User: The target is an anti-anti-sigma factor from Vibrio.

Target sequence: MDCVLNESLDISTVLESVEVYKSWLEKSESSVVLDASKVQRVDAAGIQALASLMVTAQHNKLSIHLTNPPKVLSEGITILGLQKIFDVID

Starting minibinder: SEKEELRKFLKENVSSSASGFPFSNFALDSKQIFALAPDPELKKEVEKLMAKIQKKAIKEIKKKYPNLSDEEIIEIVKEVFEEYFEEQKSN

Computed backbone of the complex, before any changes:
């Protein structure tokens, strides 16, 4: 199941994103592919929501992968120490 | 003041540099926002993760605004976060 991330992963969209992420988890049966190619703005709140999605999917035994992360997102993941959750530096 | 500068920075949602993640807004109430599933063990793991992220973000903010205390930073982030919630309730 291909899921496209919002261009803004930040405090202004975090509540809407959480509801969307819950819907993706409900609809997914085996795998989720997150497409981050449109992401332009990121803050810690946005990454909190995305990390929650990653951990929840992994807990539910869903295959989840982040693809096409732009620099602003991949650097934020690294700064916050979340590389293992996102499988960004394996 | 450093307080007003931080508040303005957080409201503008500005990336800190061409290479950089901003040390920026973070959500304080992880139970309300990041509970994506009802599993109690998952909720505990998510809460620990959110606290780890919060700690890292505060550390990054202190690098830019070294005279702000942890409590002052948390207060400002909470105010900015609540402002977004209040705006969504207001029509």
């Amino acid at each position: 199941m291909d899921c496209v991330l919002n261009e803004s992963l930040d405090i202004s969209t975090v509540l809407e994103s959480v509801e969307v992420y819950k819907s993706w988890l409900e609809k997914s049966e085996s795998s989720v592919v997150l497409d981050a190619s449109k992401v332009q703005r990121v803050d810690a709140a946005g990454i909190q929501a995305l990390a929650s999605l990653m951990v929840t999917a992994q807990h539910n035994k869903l295959s989840i992968h982040l693809t096409n992360p732009p620099k602003v997102l991949s650097e934020g993941i690294t700064i916050l120490g979340l590389q293992k959750i996102f499988d960004v530096i394996d | 003041s450093e307080k007003e500068e931080l508040r303005k920075f957080l409201k503008e949602n500005v990336s800190s540099s061409a290479s950089g993640f901003p040390f920026s807004n973070f959500a304080l109430d992880s139970k309300q926002i990041f509970a994506l599933a009802p599993d109690p063990e998952l909720k505990k793991e998510v809460e620990k993760l959110m606290a780890k992220i919060q700690k890292k973000a505060i550390k990054e903010i202190k690098k830019k605004y070294p005279n702000l205390s942890d409590e002052e930073i948390i207060e400002i982030v909470k105010e900015v976060f609540e402002e977004y919630f209040e705006e969504q309730k207001s029509n």

All structures and outcomes here are computed predictions, untested by experiment. What happens on mutating the binder's alanine 18 to tryptophan, asparagine 25 to lysine and tyrosine 84 to valine?

Reply: Predicted affinity falls sharply, so the starting design remains the parent sequence. There, binder Asn25 hydrogen-bonds to target Asp43, Ala44 and Ala45, while Tyr84 rests on target Ile11 and Ser12. The mutant cannot be placed reliably, leaving the responsible mutation unclear.

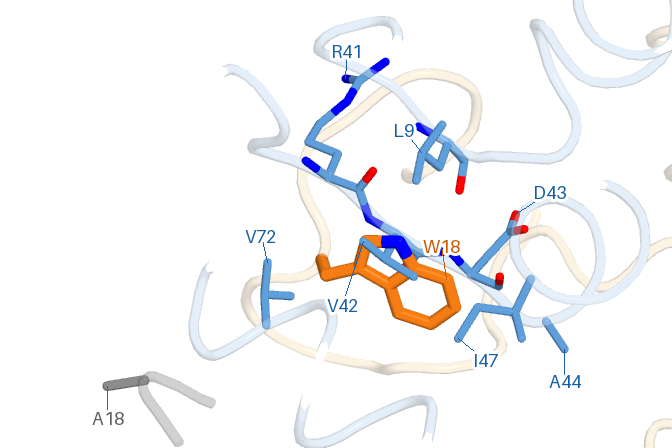
Alanine 18 to tryptophan, overlaid on the parent pose near target Arg41, Val42 and Asp43, with the old side chain gray, the new one orange and target residues blue. These views use one predicted model apiece and draw its polar contacts as dashes; the text counts only contacts that most of the models share.

User: What about asparagine 13 to serine, leucine 28 to valine and phenylalanine 81 to tryptophan?

Reply: This mutant ranks higher and becomes the parent sequence. In the binder's fourth helix, Trp81 keeps phenylalanine's contacts with target Ile11 and Val14 and adds Ala45. Its larger ring plausibly covers this nonpolar patch better. Binder Ser13 and Val28 make no lasting target contact, though they could contribute indirectly.

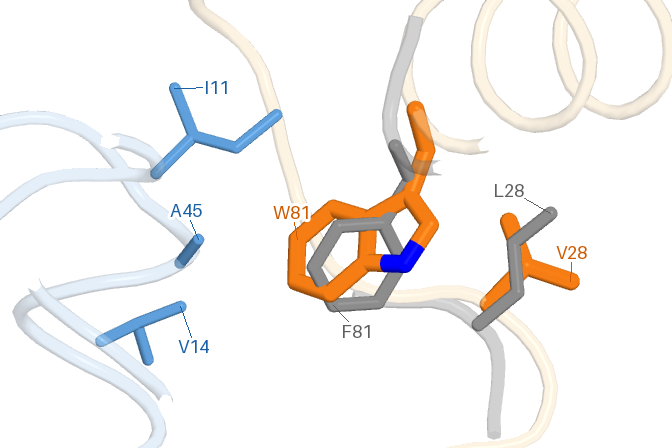
Phenylalanine 81 to tryptophan and leucine 28 to valine, with target Ile11, Val14 and Ala45.

User: And alanine 35 to valine, leucine 36 to phenylalanine and glutamate 60 to glycine?

Reply: It ranks lower and is set aside. Binder Phe36 keeps leucine's contacts and adds target Tyr21, but Gly60 gives up the contact with target Ile79. Glycine may also destabilize the binder's third helix, so the aromatic ring is not necessarily at fault.

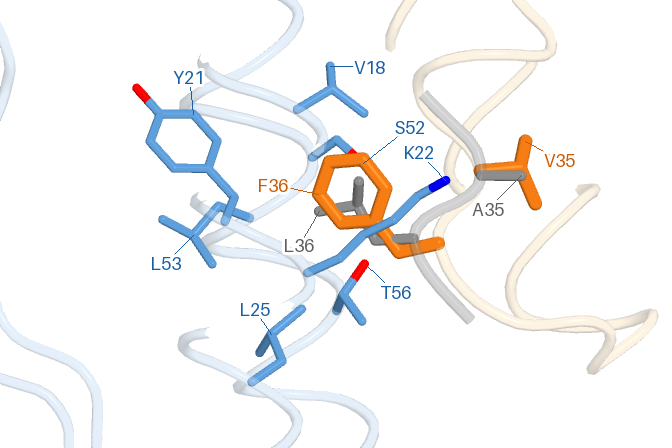
Leucine 36 to phenylalanine and alanine 35 to valine, with target Val18, Tyr21 and Leu53.

User: How do serine 16 to glutamate, leucine 42 to methionine and valine 46 to phenylalanine fare?

Reply: Predicted affinity falls, and the parent sequence stays. On the third helix, Phe46 gains packing against target Ser52, but Met42 loses target Thr56. Binder Phe21 also loses target Asp43, Ala44 and Ile47, suggesting that the added bulk shifts how the binder sits.

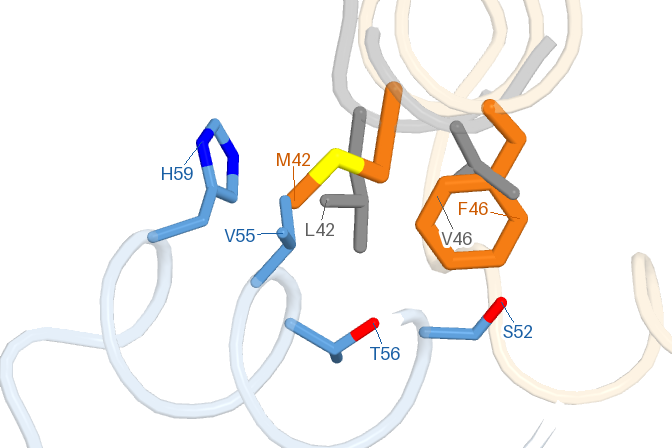
Leucine 42 to methionine and valine 46 to phenylalanine, with target Ser52, Val55, Thr56 and His59.

User: What of alanine 27 to tyrosine, isoleucine 53 to valine and tyrosine 84 to phenylalanine?

Reply: The mutant ranks worse and is dropped. Local contacts do not explain this: all three positions keep their partners, and binder Tyr27 adds packing on target Gln48. Elsewhere, contacts rearrange along the binder loop carrying Phe21, which may be the cost.

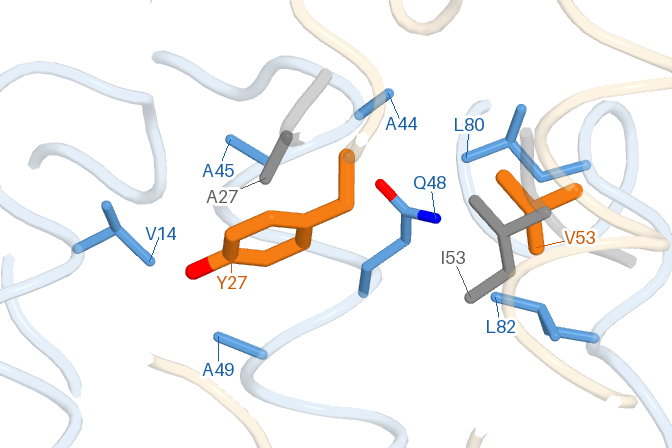
Isoleucine 53 to valine and alanine 27 to tyrosine, with target Gln48, Leu80 and Leu82.

User: What follows from phenylalanine 34 to leucine, leucine 36 to isoleucine and leucine 49 to methionine?

Reply: Predicted affinity falls, so none is kept. Phe34, on the binder's second helix, spans target Val14, Val18, Gln48 and Ala49, whereas the smaller leucine holds none of them. Binder Ile36 also trades target Lys22, Leu25 and Leu53 for Tyr21 and Ala49. Shape seems to matter here as well as hydrophobicity.

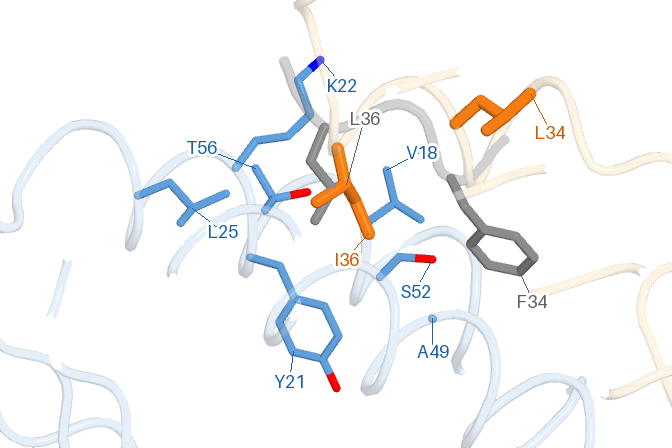
Leucine 36 to isoleucine and phenylalanine 34 to leucine, with target Val18, Tyr21 and Ala49.

User: And aspartate 39 to serine, isoleucine 53 to aspartate and phenylalanine 85 to methionine?

Reply: This ranks far lower and is discarded, with no dependable model of the complex. In the parent sequence, Ile53 lies against target Gln48, Leu80 and Leu82. Burying a carboxylate beside those leucines is probably costly, although the other mutations also alter interface residues.

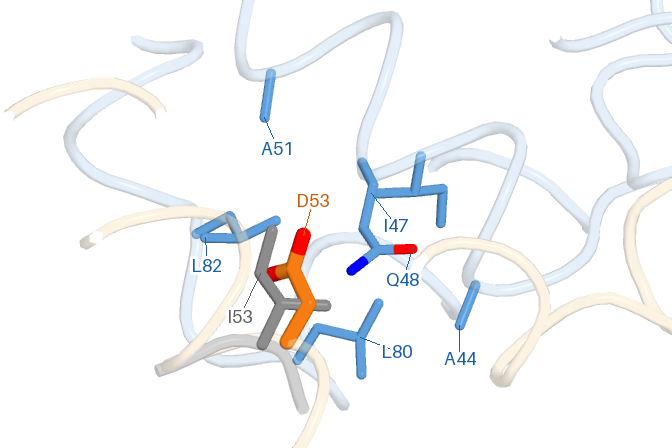
Isoleucine 53 to aspartate, overlaid on the parent pose beside target Gln48, Leu80 and Leu82.

User: How about alanine 27 to serine, aspartate 39 to tyrosine and isoleucine 53 to methionine?

Reply: Predicted affinity falls steeply, and the parent sequence stands. The mutant's placement is too uncertain to read contacts from. Replacing binder Asp39 may sacrifice its hydrogen bond to target His59, and flexible methionine may fit less snugly than branched isoleucine.

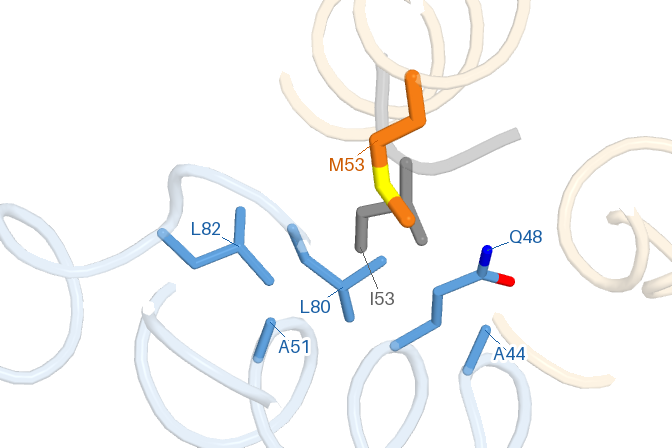
Isoleucine 53 to methionine, with target Gln48, Leu80 and Leu82.

User: What do asparagine 25 to glutamate, methionine 50 to lysine and isoleucine 53 to valine do?

Reply: The mutant ranks much worse and is not kept. No trustworthy pose emerges. Binder Val53 kept its contacts in an earlier mutant, so suspicion leans toward the new charges: one where Asn25 pairs with the backbone of target Ala44 and Ala45, the other where Met50 meets target Gln48.

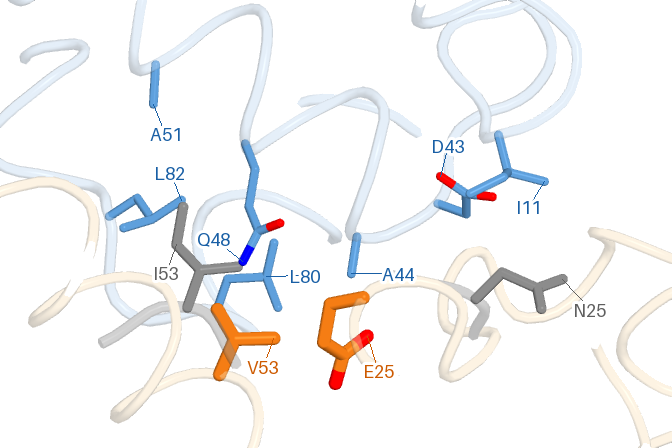
Isoleucine 53 to valine and asparagine 25 to glutamate, with target Asp43, Ala44 and Gln48.

User: What about phenylalanine 21 to methionine, isoleucine 33 to histidine and glutamate 45 to phenylalanine?

Reply: Predicted affinity is about unchanged, so the parent sequence stays. Binder Met21 only grazes the target, where phenylalanine covered a patch including Val42, Ile47 and Leu80, and His33 loses target Leu15. New hydrogen bonds, from binder Pro22 to target Ala44 and binder Phe34 to target Ser52, may compensate.

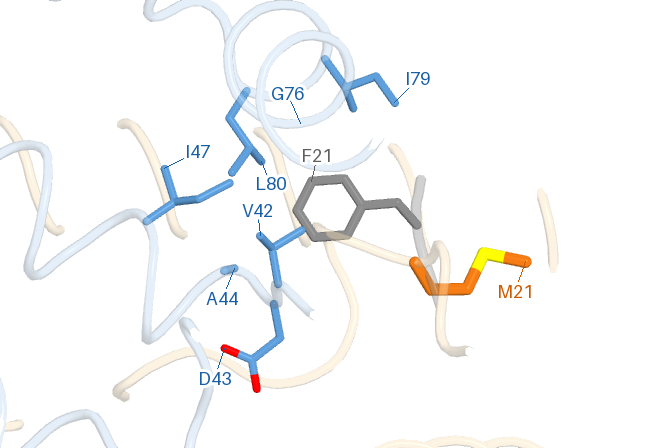
Phenylalanine 21 to methionine, with target Val42, Ile47 and Leu80.

User: And proline 22 to asparagine, alanine 27 to proline and glutamate 60 to glutamine?

Reply: It ranks lower and is left behind. Binder Asn22 gains backbone hydrogen bonds to target Val42 and Ala44, but position 27 loses its backbone bond to target Gln48. Proline has no amide hydrogen to donate and restricts the loop, either of which could explain that loss.

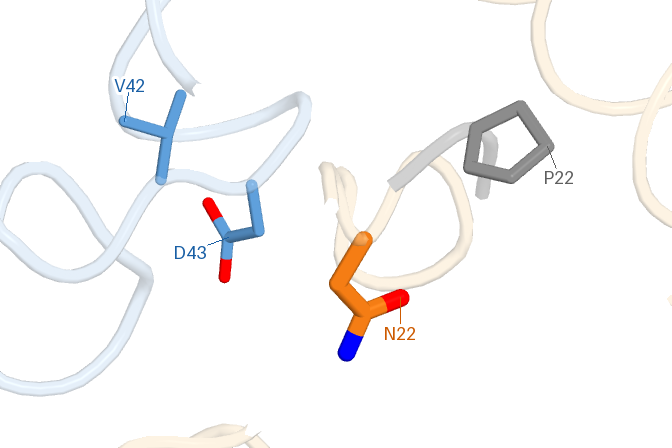
Proline 22 to asparagine, with the parent overlaid on the new pose near target Val42 and Asp43.

User: How do phenylalanine 26 to tyrosine, leucine 36 to glutamate and aspartate 39 to leucine fare?

Reply: A large fall in predicted affinity rules them out. Binder Leu36 nestles between two target helices, among Val18, Leu25 and Leu53, while glutamate merely brushes target Lys22. Charge probably suits that largely nonpolar pocket poorly. Binder Tyr26 also loosens from target Ala44, and Leu39 loses the bond to target His59.

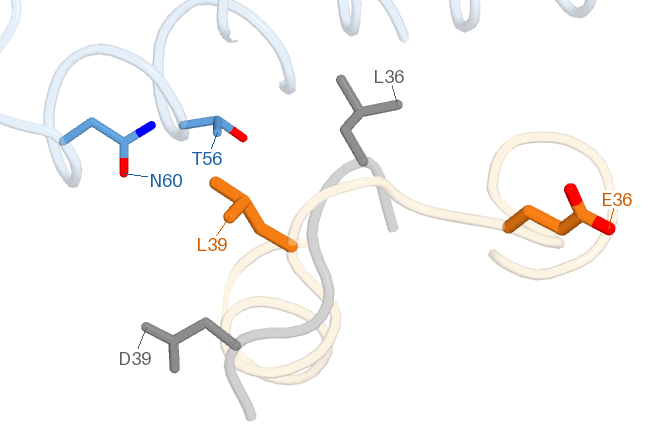
Leucine 36 to glutamate and aspartate 39 to leucine, with the parent overlaid on the new pose near target Thr56 and Asn60.

User: What of serine 17 to proline, phenylalanine 26 to leucine and phenylalanine 85 to leucine?

Reply: The mutant ranks about level with the parent sequence, which is retained. Binder Pro17 still meets target Arg41, Leu26 still meets target Ala44, and Leu85 keeps target Leu15 while losing Ile11. Aromatic rings appear dispensable at binder positions 26 and 85, at least in this combination.

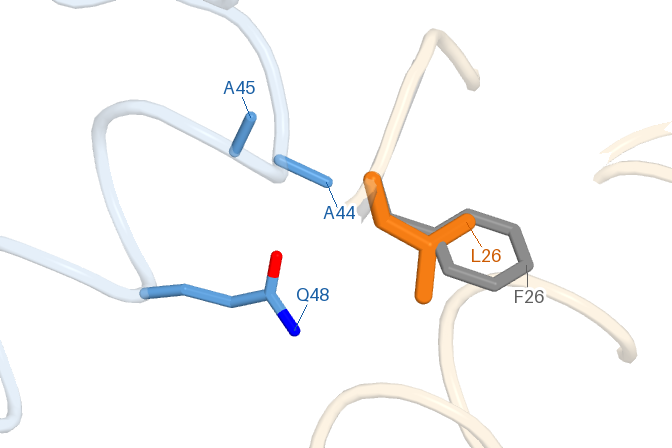
Phenylalanine 26 to leucine, with target Ala44, Ala45 and Gln48.

User: What happens with serine 19 to phenylalanine, aspartate 39 to asparagine and alanine 57 to valine?

Reply: Predicted affinity falls, and nothing carries forward. Binder Val57 gains packing on target Ala44, but Asn39 loses the hydrogen bond to target His59. A neutral amide may be a poorer partner for that histidine than a carboxylate, though this mutant does not isolate the effect.

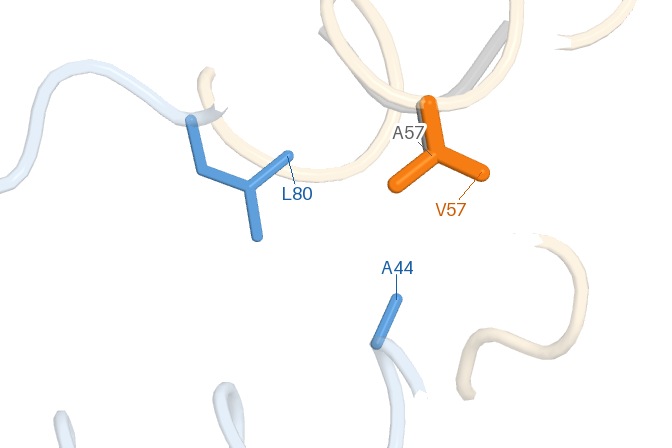
Alanine 57 to valine, with target Ala44 and Leu80.

User: And valine 14 to arginine, alanine 27 to threonine and aspartate 39 to serine?

Reply: This ranks worse, leaving the parent sequence in place. Binder Arg14 and Thr27 preserve the contacts with target Ile11 and Gln48, respectively, but the short Ser39 hardly reaches target His59. That lost bond, along with reduced packing by binder Phe21, may account for the decline.

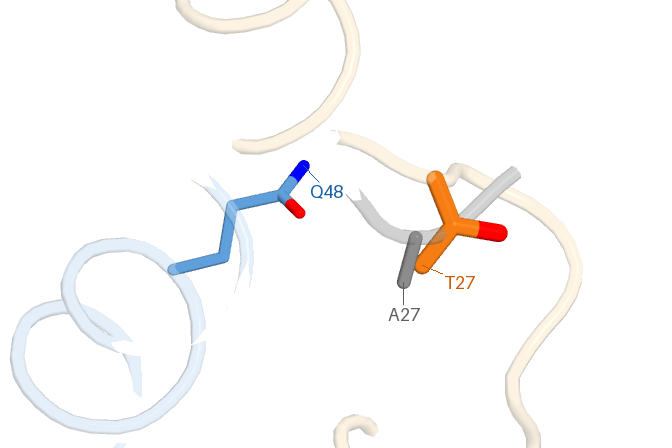
Alanine 27 to threonine, with target Gln48.

User: How about phenylalanine 34 to glutamate, methionine 50 to lysine and tryptophan 81 to phenylalanine?

Reply: Predicted affinity falls a long way, and the mutant is rejected. Binder Glu34 abandons the mostly nonpolar patch around target Val14, Val18 and Ala49, and Phe81 holds only target Ile11. Binder Lys50 still lies against target Gln48, so lost aromatic packing is the likelier cause.

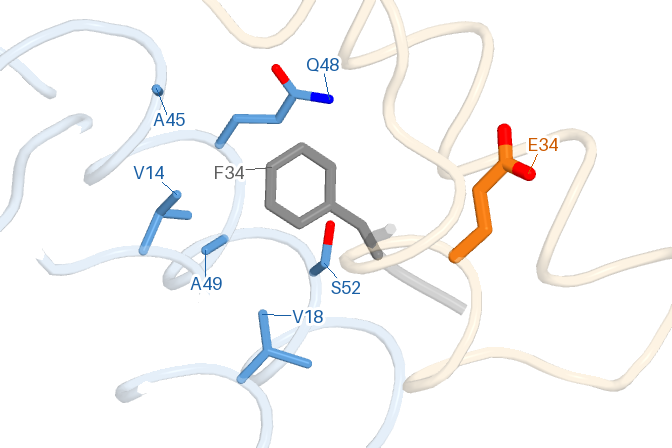
Phenylalanine 34 to glutamate, with target Val14, Val18, Gln48 and Ala49.

User: What do serine 19 to proline, methionine 50 to alanine and tryptophan 81 to glutamine do?

Reply: Together they rank lower and are not adopted. Binder Gln81 keeps target Ile11 but loses Val14 and Ala45, consistent with that patch preferring a broad ring. Binder Ala50 makes a backbone hydrogen bond to target Gln48 but lacks methionine's packing there.

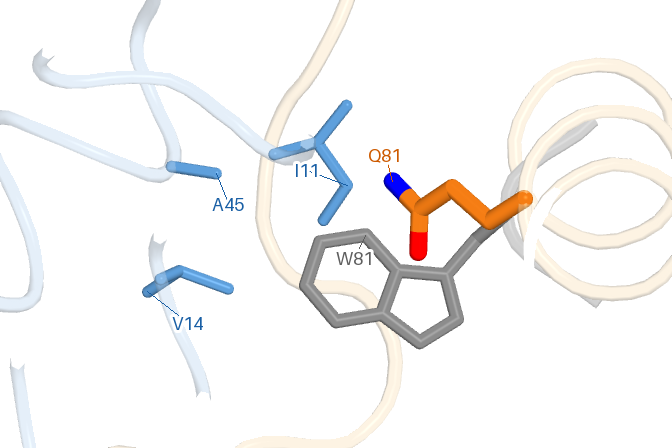
Tryptophan 81 to glutamine, with target Ile11, Val14 and Ala45.

User: What about glutamine 32 to glutamate, isoleucine 33 to leucine and alanine 57 to leucine?

Reply: Predicted affinity rises, making this the new parent sequence. On the third helix, Leu57 reaches target Ala44 and Leu80, which alanine scarcely touched, plausibly filling a hydrophobic gap. Binder Leu33 keeps target Leu15, and Glu32 has no stable target partner. Binder Phe34 also gains target Ser52, and Glu45 hydrogen-bonds to target His59. No single mutation can be given the credit.

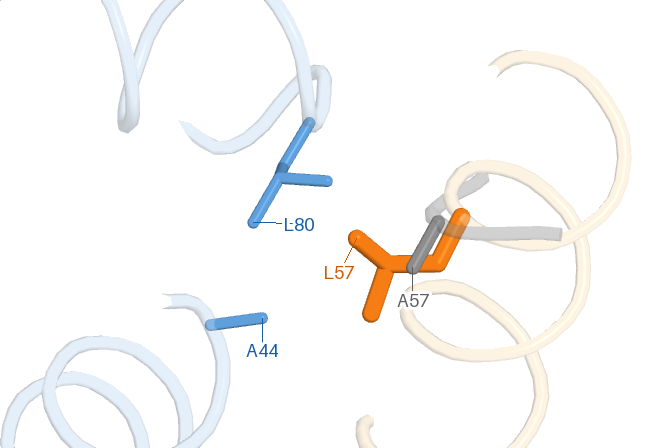
Alanine 57 to leucine, with target Ala44 and Leu80.

User: And alanine 27 to leucine, leucine 36 to serine and glutamate 45 to leucine?

Reply: The mutant ranks far worse, so the parent sequence holds. Small, polar Ser36 leaves the pocket around target Val18, Leu25 and Leu53 unfilled, Leu45 loses the bond to target His59, and binder Phe34 loses target Val14 and Gln48. Extra packing by binder Leu27 apparently cannot make up for this.

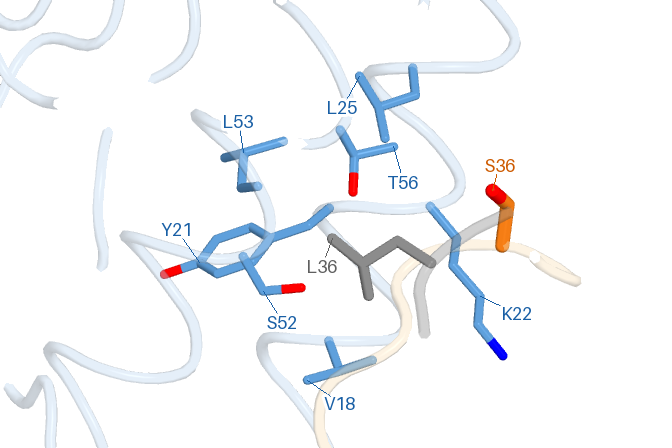
Leucine 36 to serine, with target Val18, Lys22, Leu25 and Leu53.

User: Which design is best overall, and what does this target want from a binder?

Reply: The best design ranks far higher than the start. It carries asparagine 13 to serine, leucine 28 to valine, glutamine 32 to glutamate, isoleucine 33 to leucine, alanine 57 to leucine and phenylalanine 81 to tryptophan.

Its sequence is: SEKEELRKFLKESVSSSASGFPFSNFAVDSKELFALAPDPELKKEVEKLMAKIQKKLIKEIKKKYPNLSDEEIIEIVKEVWEEYFEEQKSN

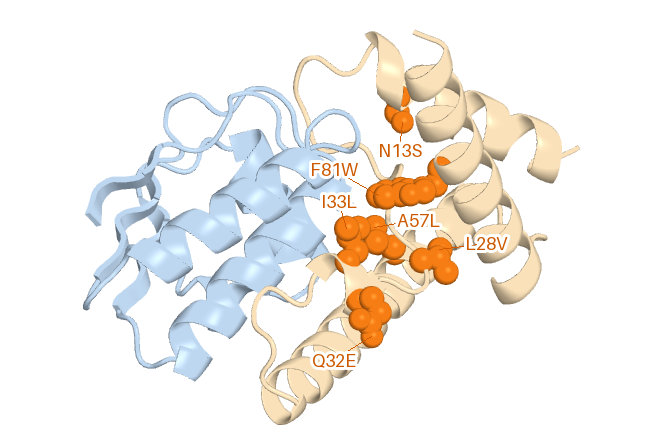
The final complex, with the target pale blue, the binder pale orange and side chains that differ from the start as orange spheres.

The predictions favor well-fitted hydrophobic side chains across the target's helices. Binder Phe34 and Leu36 cover the surface around target Val18, Ala49 and Leu53, and the broad Trp81 covers target Ile11, Val14 and Ala45. Aliphatic Ile53 and Leu57 together cover target Ala44, Gln48, Leu80 and Leu82.

Around these, the predictions favor acidic residues at binder positions 39 and 45 facing target His59, and a loop whose Asn25 and small Ala27 make backbone hydrogen bonds to target Ala45 and Gln48. Binder positions 21, 26 and 85 seem more tolerant of other nonpolar residues.

They disfavor charge at binder positions 34, 36 and 53, smaller side chains at 34, 36 and 81, and replacing Asp39 or Ala27. Because the mutations come in groups, each of these preferences remains an inference.